The target is a NUDIX hydrolase from Actinomycetes: MTDTTAQDAHEDRRPTPRREGAGSRLTCLGPSAAPAFEAVTSAAVVAVTDDGTLLLADLARGVDLPGGHVQRGDGSPEQTARRETWEEVRAELADLLLVEVVESDYFGPDDLTYMLIYAARVLSLQPWTGGHESAGRVLLPPADFLARYQGTHPDLMRHLVTTALAALAAS

The starting binder is a nanobody (VHH) of 117 residues: QLQLVESGGGLVQAGGSLRLSCTASGSMSQMGWFRQGPGKEREFVAVILIGRGITYYVDSVKGRFTISRDNAKNTLYLQMNSLKSEDTAVYYCAATDNWPIPTIDYWGKGTRVTVSS

In silico complex, binder last:
Amino acid sequence: MTDTTAQDAHEDRRPTPRREGAGSRLTCLGPSAAPAFEAVTSAAVVAVTDDGTLLLADLARGVDLPGGHVQRGDGSPEQTARRETWEEVRAELADLLLVEVVESDYFGPDDLTYMLIYAARVLSLQPWTGGHESAGRVLLPPADFLARYQGTHPDLMRHLVTTALAALAAS
Amino acid sequence: QLQLVESGGGLVQAGGSLRLSCTASGSMSQMGWFRQGPGKEREFVAVILIGRGITYYVDSVKGRFTISRDNAKNTLYLQMNSLKSEDTAVYYCAATDNWPIPTIDYWGKGTRVTVSS
């Protein structure tokens, strides 16, 4: 029997072709890790509104945290997080709190890369008035987002959201 | 819907060079090349993170292959030098916006490279 559910339950999930001989392990190092910016590939934010909902991007891959790859011109992972949030959901964020550093060995053990996850309160939302539809923005209670999330690492997403909410509540 | 169209495959002698192209209908944050040799699983060859131009390669091609992109033409290239018979494969262009893990969202149809000794 080769049903998709059984294959998806494996630790080593390979539902589509992927890098052979490369790692696929993600390790949460915590907010005190300080990887060199040159090894940081992406940043994302758990953005929380005054109502306690999450501000999320409606992307081709599904509903996800606002975030993306570091680009030329970003001087820090915080700038990446703010730029991606503006681009994807047209929001300004208050102070960013680093809540998790995720290490990836996808490109091999000699080329470790890092994703930085921030928590922030939403300062303002601007309407989507340009040529593209603003269907890239969704507001969901945290439990609803986590229940709907269909990405490849749902336990990681639960950890990120839970940790971010705790960090914002303590600040 | 991203469209990826590869070209440039063909027959080449060992030690020779070949340049593959992939024209994309839009931009993704990560683009790269994978290959599938006879009787083998598809494997990672090279990737470029578009925003910073950072590249990664599988060990077997480091120093011989170079990935690059022409932003004006939305075209990804793979320059393959010092080709070996083990480089014989169908080469696929691949793209994704997945920021946590490069789970590939879009694949091209592939272009065949045959390296003869």
């Amino acid at each position: 029997m080769t049903d998709t559910t059984a294959q998806d339950a494996h630790e080593d999930r390979r539902p589509t072709p992927r890098r052979e001989g490369a790692g696929s392990r993600l390790t949460c190092l915590g907010p005190s890790a300080a990887p060199a910016f040159e090894a940081v590939t992406s940043a994302a934010v758990v953005a929380v509104t005054d109502d306690g909902t999450l501000l999320l991007a409606d992307l081709a891959r599904g509903v996800d945290l606002p975030g993306g790859h570091v680009q030329r011109g970003d001087g820090s992972p915080e700038q990446t997080a703010r730029r991606e949030t503006w681009e994807e959901v047209r929001a300004e964020l208050a102070d960013l709190l680093l809540v998790e550093v995720v290490e990836s060995d996808y490109f091999g053990p000699d080329d470790l890369t890092y994703m930085l996850i921030y928590a922030a309160r939403v300062l303002s939302l601007q309407p989507w008035t340009g040529g593209h539809e603003s269907a890239g923005r969704v507001l969901l209670p945290p439990a609803d987002f986590l229940a709907r999330y269909q990405g490849t690492h749902p336990d990681l997403m639960r950890h990120l959201v839970t940790t971010a909410l705790a960090a914002l509540a303590a600040s | 819907q991203l469209q990826l169209v590869e070209s440039g495959g063909g027959l080449v002698q060992a030690g020779g060079s070949l340049r593959l192209s992939c024209t994309a209908s839009g931009s993704m944050s990560q683009m790269g090349w994978f290959r599938q040799g006879p009787g083998k699983e598809r494997e990672f060859v090279a990737v470029i993170l578009i925003g910073r131009g950072i590249t990664y390669y599988v060990d077997s091609v480091k120093g011989r292959f170079t990935i690059s992109r022409d932003n004006a033409k939305n075209t990804l290239y793979l320059q393959m030098n010092s080709l070996k018979s083990e480089d014989t494969a169908v080469y696929y262009c691949a793209a994704t916006d997945n920021w946590p893990i490069p789970t590939i969202d879009y694949w091209g149809k592939g272009t065949r490279v045959t390296v003869s000794s």

The site on the target includes strands bearing Ala44, Gly67, Gly68, His69 and Met115. Loops add aromatic surfaces (Tyr106, Phe107, His153) and charges (Arg61, Arg72, Asp111), and a helix contributes Phe37 and Glu38. Residues are numbered sequentially along each chain, without an antibody numbering scheme.

All structures and effects on binding described here are computed predictions, not laboratory measurements. Each mutant of the binder is compared with the reference, the best design up to that point.

## Positions 52 and 101

Do glutamine in place of Arg52 and tyrosine in place of Ile101 make the binder bind better? No, predicted binding is far worse, and the starting design stays the reference.

In the reference, Arg52 hydrogen-bonds to the target's backbone at Phe37 and Val40, while Ile101 rests against target Leu26 and His153. The mutant cannot be placed reliably on the target, so its contacts cannot show which substitution does the damage.

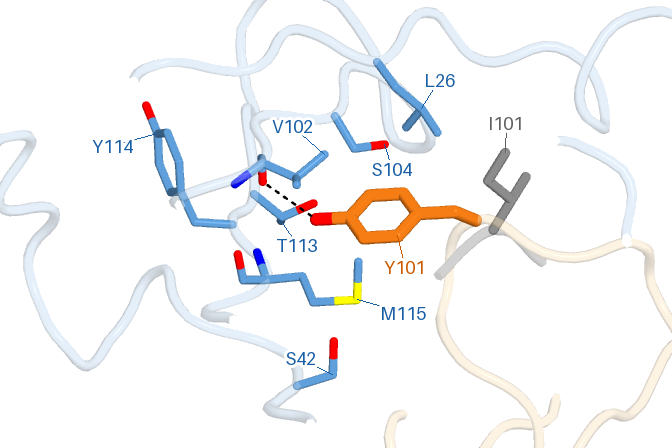
Tyrosine (orange) in place of binder Ile101 (gray), with target residues in blue, including Leu26, Ser42 and Met115. Only one of the repeated predictions is pictured each time, with dashes for its possible hydrogen bonds; only those that persist from model to model count as bonds in the text.

## Position 51

Does valine in place of Gly51 make this a weaker binder? Yes, it is predicted to be much weaker, and glycine stays.

Gly51 shares a backbone hydrogen bond with target Arg72. With valine, the binding arrangement becomes uncertain. A side chain that branches so near the backbone may disturb the local shape that this bond needs.

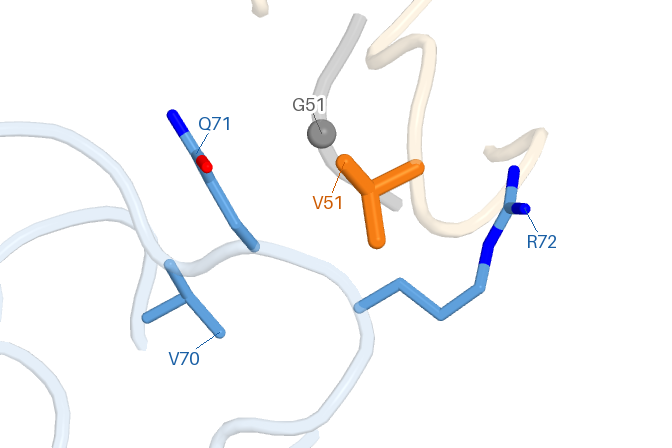
Valine in place of binder Gly51, with target Val70, Gln71 and Arg72.

## Positions 102 and 105

With alanine in place of Pro102 and glutamate in place of Asp105, is binding stronger or weaker? Far stronger, by prediction, and this mutant becomes the reference.

Alanine keeps proline's contact with target Tyr106, and Glu105 just reaches target Arg61, whereas the shorter aspartate has no steady partner. The binder also shifts: its Ile101 leaves target Leu26 and meets Thr41 and Phe107, while its Ser29 loses a hydrogen bond to target His69. Removing the rigid proline may let the loop settle better, but neither substitution is tested alone.

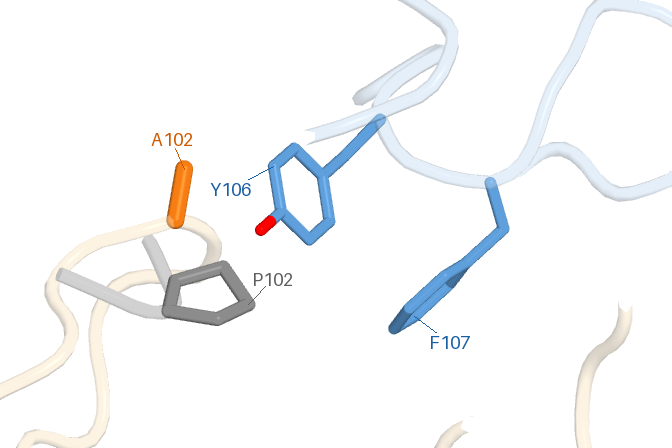
Alanine in place of binder Pro102, with target Tyr106 and Phe107.

## Position 102

Should the binder take aspartate in place of Ala102? Yes, it is expected to boost binding, and it joins Glu105 in the reference.

Aspartate still lies against target Tyr106, and it also contacts and hydrogen-bonds to target His153. Alanine's methyl group cannot form such a bond, which plausibly explains the gain.

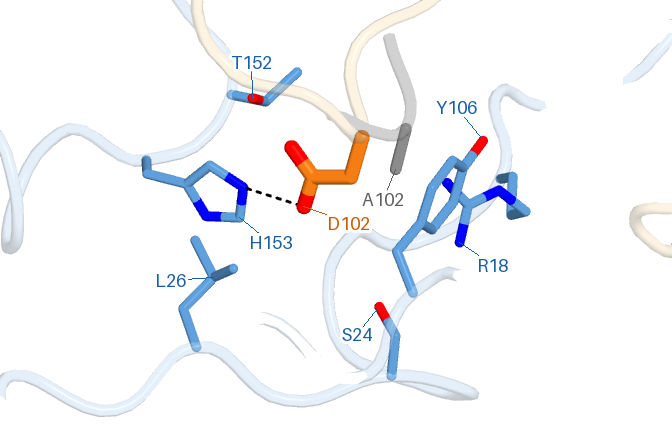
Aspartate in place of binder Ala102, with target Leu26, Tyr106, Thr152 and His153.

## Positions 52 and 104

With tryptophan in place of Arg52 and valine in place of Ile104, does the binder hold on any differently? Yes, its modelled hold is far poorer, and neither substitution is kept.

In the reference, Arg52 donates hydrogen bonds to the target's backbone, while Ile104 only grazes target Tyr106. Losing arginine seems the likelier cause, but the substitutions come together and the mutant has no dependable placement.

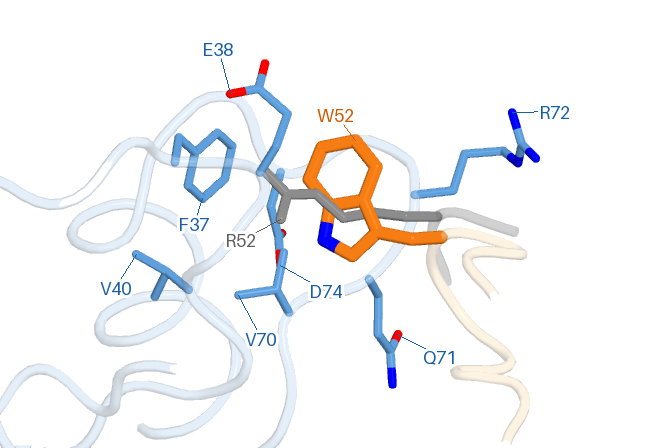
Tryptophan in place of binder Arg52, with target Phe37, Glu38, Val40 and Val70.

## Position 100

What would you anticipate from leucine in place of Pro100? The prediction is an improvement, and Leu100 enters the reference beside Asp102 and Glu105.

Proline scarcely reaches target Met115, whereas leucine packs against both Met115 and His153. The larger nonpolar side chain probably fills this space better, outweighing a lost hydrogen bond between binder Asn98 and target Arg61.

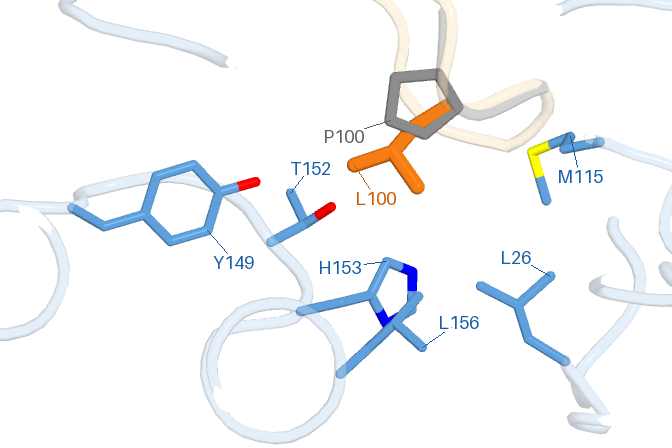
Leucine in place of binder Pro100, with target Leu26, Met115 and His153.

## Positions 52 and 101 again

Do glycine in place of Arg52 and leucine in place of Ile101 improve binding? No, computed binding falls sharply, and the reference stands.

Arginine's hydrogen bonds to the target's backbone at Phe37, Glu38 and Val40 disappear, and glycine merely brushes target Arg72. The binder shifts, with Leu101 keeping target Thr41 and Phe107, leaving Met115 and meeting His69 and Tyr106. Since leucine remains well engaged, the missing arginine is the more plausible cause, though it is not isolated.

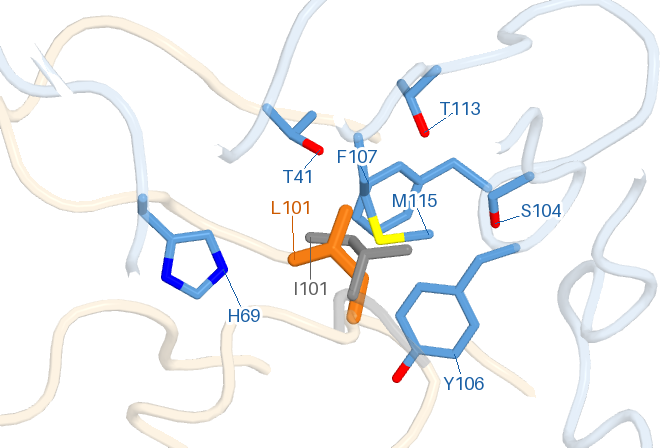
Leucine in place of binder Ile101, with target Thr41, His69, Tyr106, Phe107 and Met115.

## Position 51 again

Does aspartate in place of Gly51 weaken the binder? No, predicted binding is about unchanged, and the reference keeps glycine.

Aspartate preserves a backbone hydrogen bond to target Arg72, adds another through its side chain, and touches target Gln71. Meanwhile, binder Arg52 loses its bonds to target Phe37 and Glu38, so gains and losses may cancel. This position can evidently hold a side chain, suggesting that valine's trouble lies in its branching or nonpolar character.

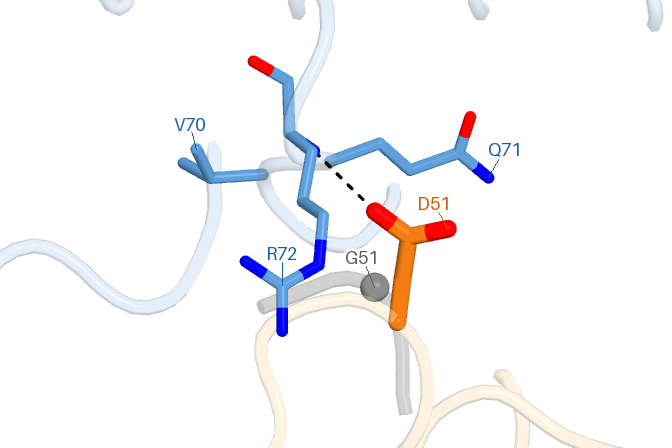
Aspartate in place of binder Gly51, with target Val70, Gln71 and Arg72.

## Position 54

Is binding stronger or weaker with histidine in place of Ile54? Neither: the two are predicted to be about equal, so isoleucine stays.

Isoleucine only skims target Glu38, while histidine packs against it and forms a hydrogen bond. That bond may do little more than replace those both groups would make with water.

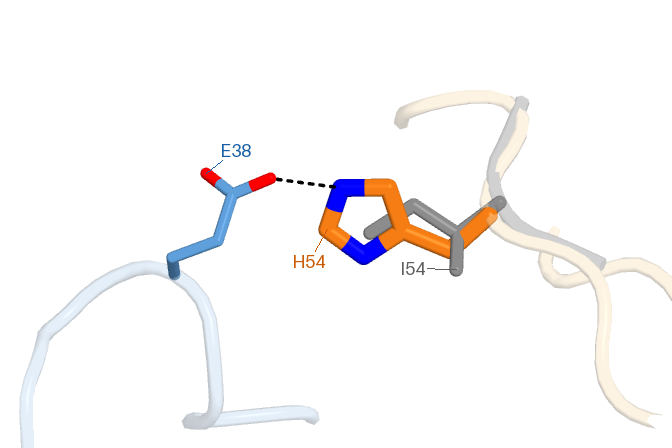
Histidine in place of binder Ile54, with target Glu38.

## Position 30

Should the binder take leucine in place of Gln30? It is optional, since modelled binding seems unaffected, and it is not carried forward.

Glutamine lightly touches target His69, Tyr106 and Phe107, whereas leucine settles against His69 alone. Elsewhere, the binder gains contacts with target Glu20 and loses some with Arg61 and Arg72, perhaps an even trade.

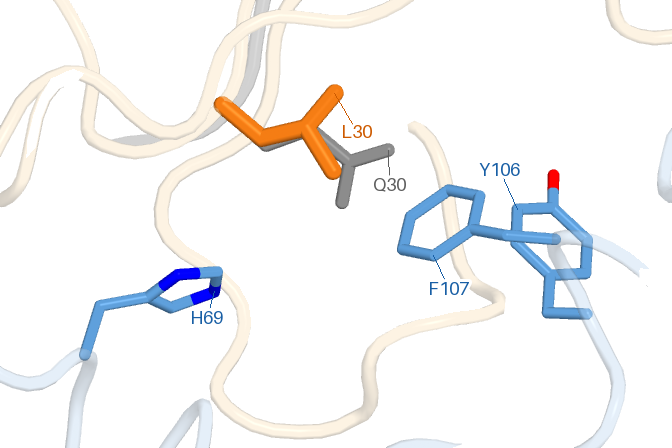
Leucine in place of binder Gln30, with target His69, Tyr106 and Phe107.

## Position 99

With isoleucine in place of Trp99, does the binder hold the target any differently? Not really. Its predicted hold is much as before, and tryptophan remains.

Isoleucine retains the backbone hydrogen bond to target Ser42 and the packing against Gly67, Gly68 and Met115. It gives up target Ala44, Leu65 and Ile117, along with a hydrogen bond to Asp64. The shared contacts may therefore matter more than tryptophan's extra reach.

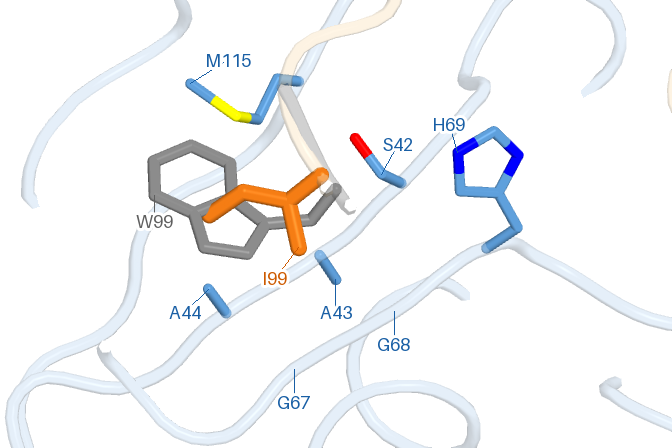
Isoleucine in place of binder Trp99, with target Ser42, Ala44, Gly67, Gly68 and Met115.

## Position 54 again

What would you expect from valine in place of Ile54? Essentially no change in computed binding, so the reference stays.

The shorter valine loses isoleucine's faint contact with target Glu38, and binder Arg52 loses its hydrogen bond to that residue. Together with the histidine mutant, this suggests that position 54 contributes little.

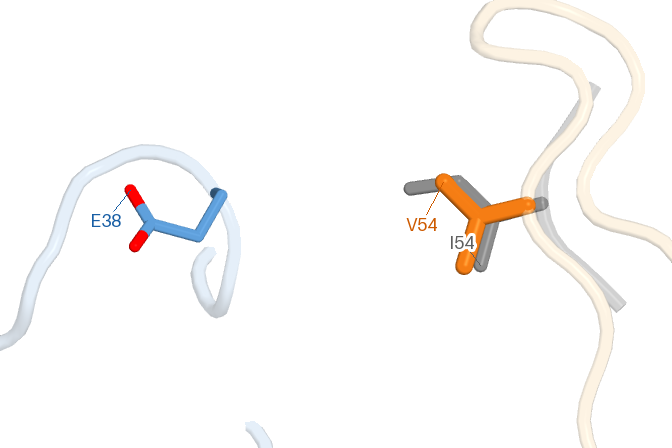
Valine in place of binder Ile54, with target Glu38.

## Positions 49 and 102

Do valine in place of Leu49 and phenylalanine in place of Asp102 make for better binding? No, it is predicted to be far worse, and both are dropped.

Valine loses leucine's packing against target Thr41 and hardly reaches His69. Phenylalanine keeps target Tyr106 but loses Leu26 and His153, hydrogen bond included, and binder Thr103 parts from target Thr152. A bulky ring may fit poorly where a small polar group serves, but either substitution could drive the decline.

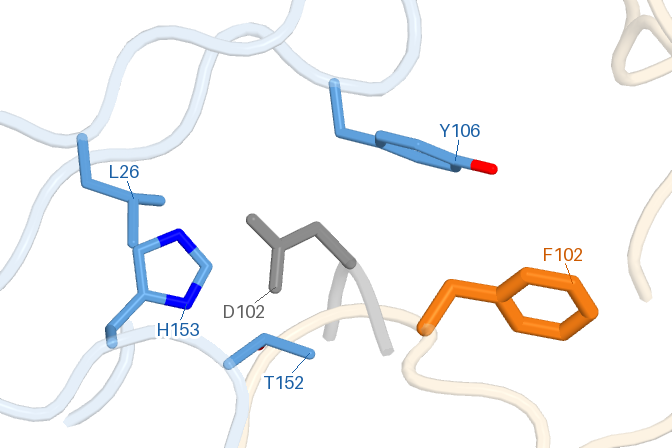
Phenylalanine in place of binder Asp102, with target Leu26, Tyr106, Thr152 and His153.

## Position 56

Does phenylalanine in place of Tyr56 make a weaker binder? No, expected binding is about the same, and tyrosine is retained.

Both rings lie against target Phe107, Asp111 and Thr113. The ring appears to do the work, with little help from tyrosine's hydroxyl group.

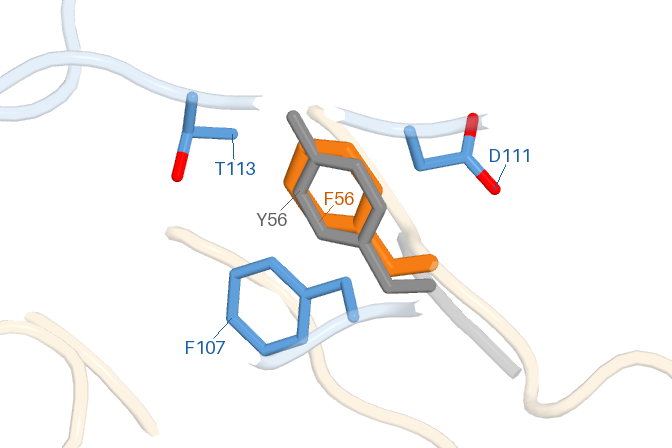
Phenylalanine in place of binder Tyr56, with target Phe107, Asp111 and Thr113.

## Position 98

Which word fits binding with aspartate in place of Asn98, stronger or weaker? Neither, as the prediction is about level, and asparagine stays.

Both residues contact target Arg61 and hydrogen-bond through their backbone to target His69. Aspartate adds a salt bridge with Arg61 but brings its negative charge near target Asp64, so repulsion may offset the attraction.

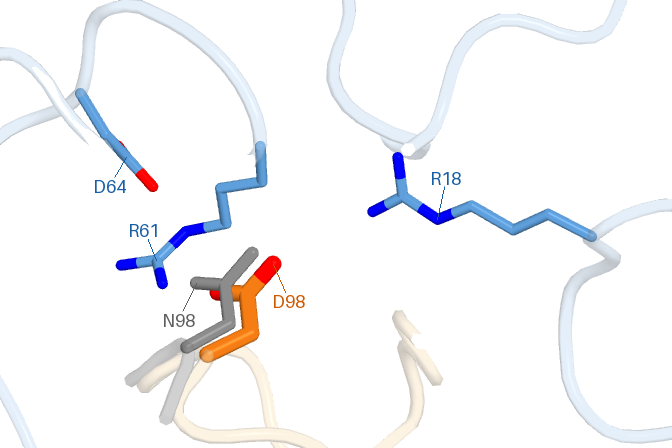
Aspartate in place of binder Asn98, with target Arg18, Arg61 and Asp64.

## Position 100 again

Is isoleucine in place of Leu100 worth including? It is optional: predicted binding seems unaffected, and the reference keeps leucine.

The two isomers both pack against target Met115 and His153. Nonpolar bulk seems to count for more here than where the side chain branches.

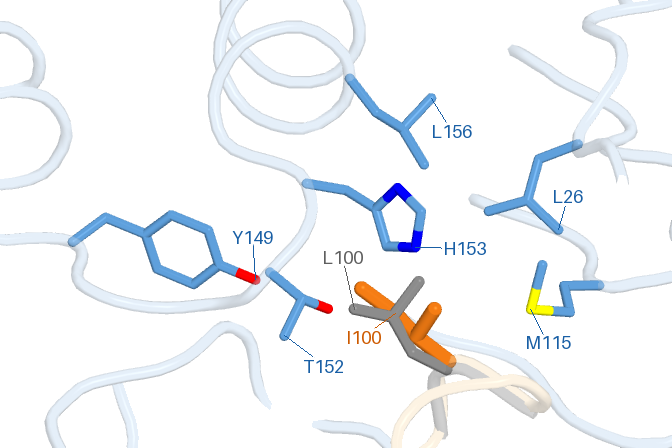
Isoleucine in place of binder Leu100, with target Leu26, Met115 and His153.

## Position 103

Does glycine in place of Thr103 alter the binder's hold? Not really. The modelled hold is about the same, and threonine stays.

Threonine touches and hydrogen-bonds to target Thr152, while glycine has no lasting contact, and binder Asp102 also leaves target Leu26. The contacts do not explain why these losses cost so little.

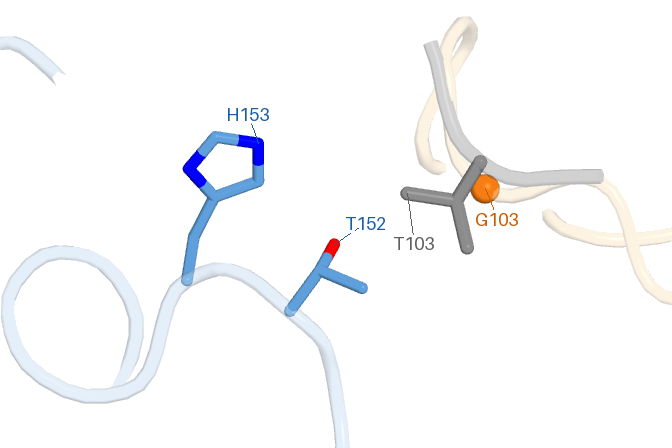
Glycine in place of binder Thr103, with target Thr152 and His153.

## The best design

The best design overall has this sequence: QLQLVESGGGLVQAGGSLRLSCTASGSMSQMGWFRQGPGKEREFVAVILIGRGITYYVDSVKGRFTISRDNAKNTLYLQMNSLKSEDTAVYYCAATDNWLIDTIEYWGKGTRVTVSS

It carries leucine in place of Pro100, aspartate in place of Pro102 and glutamate in place of Asp105. It is predicted to bind far better than the starting design, and its interface is modelled with confidence.

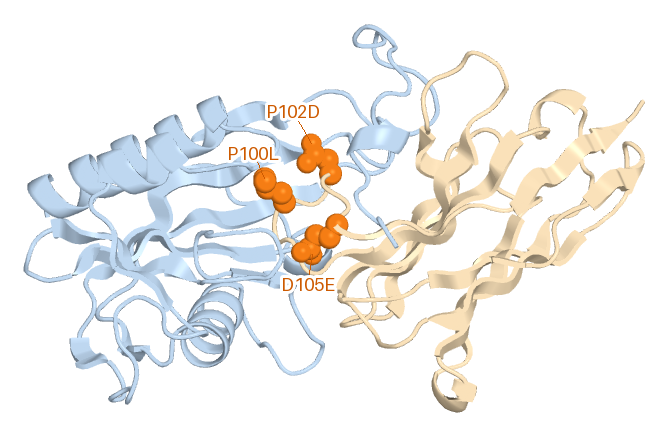
The final complex, with the target pale blue, the binder pale orange and the side chains that differ from the start as orange spheres.

## What this target wants

The predictions favor a binder whose loop at positions 99 to 102 lays nonpolar side chains against target Met115 and offers a hydrogen bond to target His153. That means leucine or isoleucine rather than proline at 100, and aspartate rather than alanine at 102. Position 99 accepts tryptophan or isoleucine, and Ile101 covers target Thr41, Phe107 and Met115. Glu105 forms a salt bridge with target Arg61, though its own contribution is untested.

Elsewhere on the binder, the predictions favor keeping Arg52, which bonds to the target's backbone at Phe37, Glu38 and Val40. Every mutant lacking it fares far worse, although each carries a second substitution. Either tyrosine or phenylalanine at 56 serves against target Phe107, and binder positions 30, 54, 98 and 103 tolerate the substitutions tried.

The predictions disfavor valine at 51, where glycine or aspartate serves, and the pairing of valine at 49 with phenylalanine at 102. They also caution against counting on an added hydrogen bond or salt bridge, particularly when it displaces other bonds or puts like charges close together.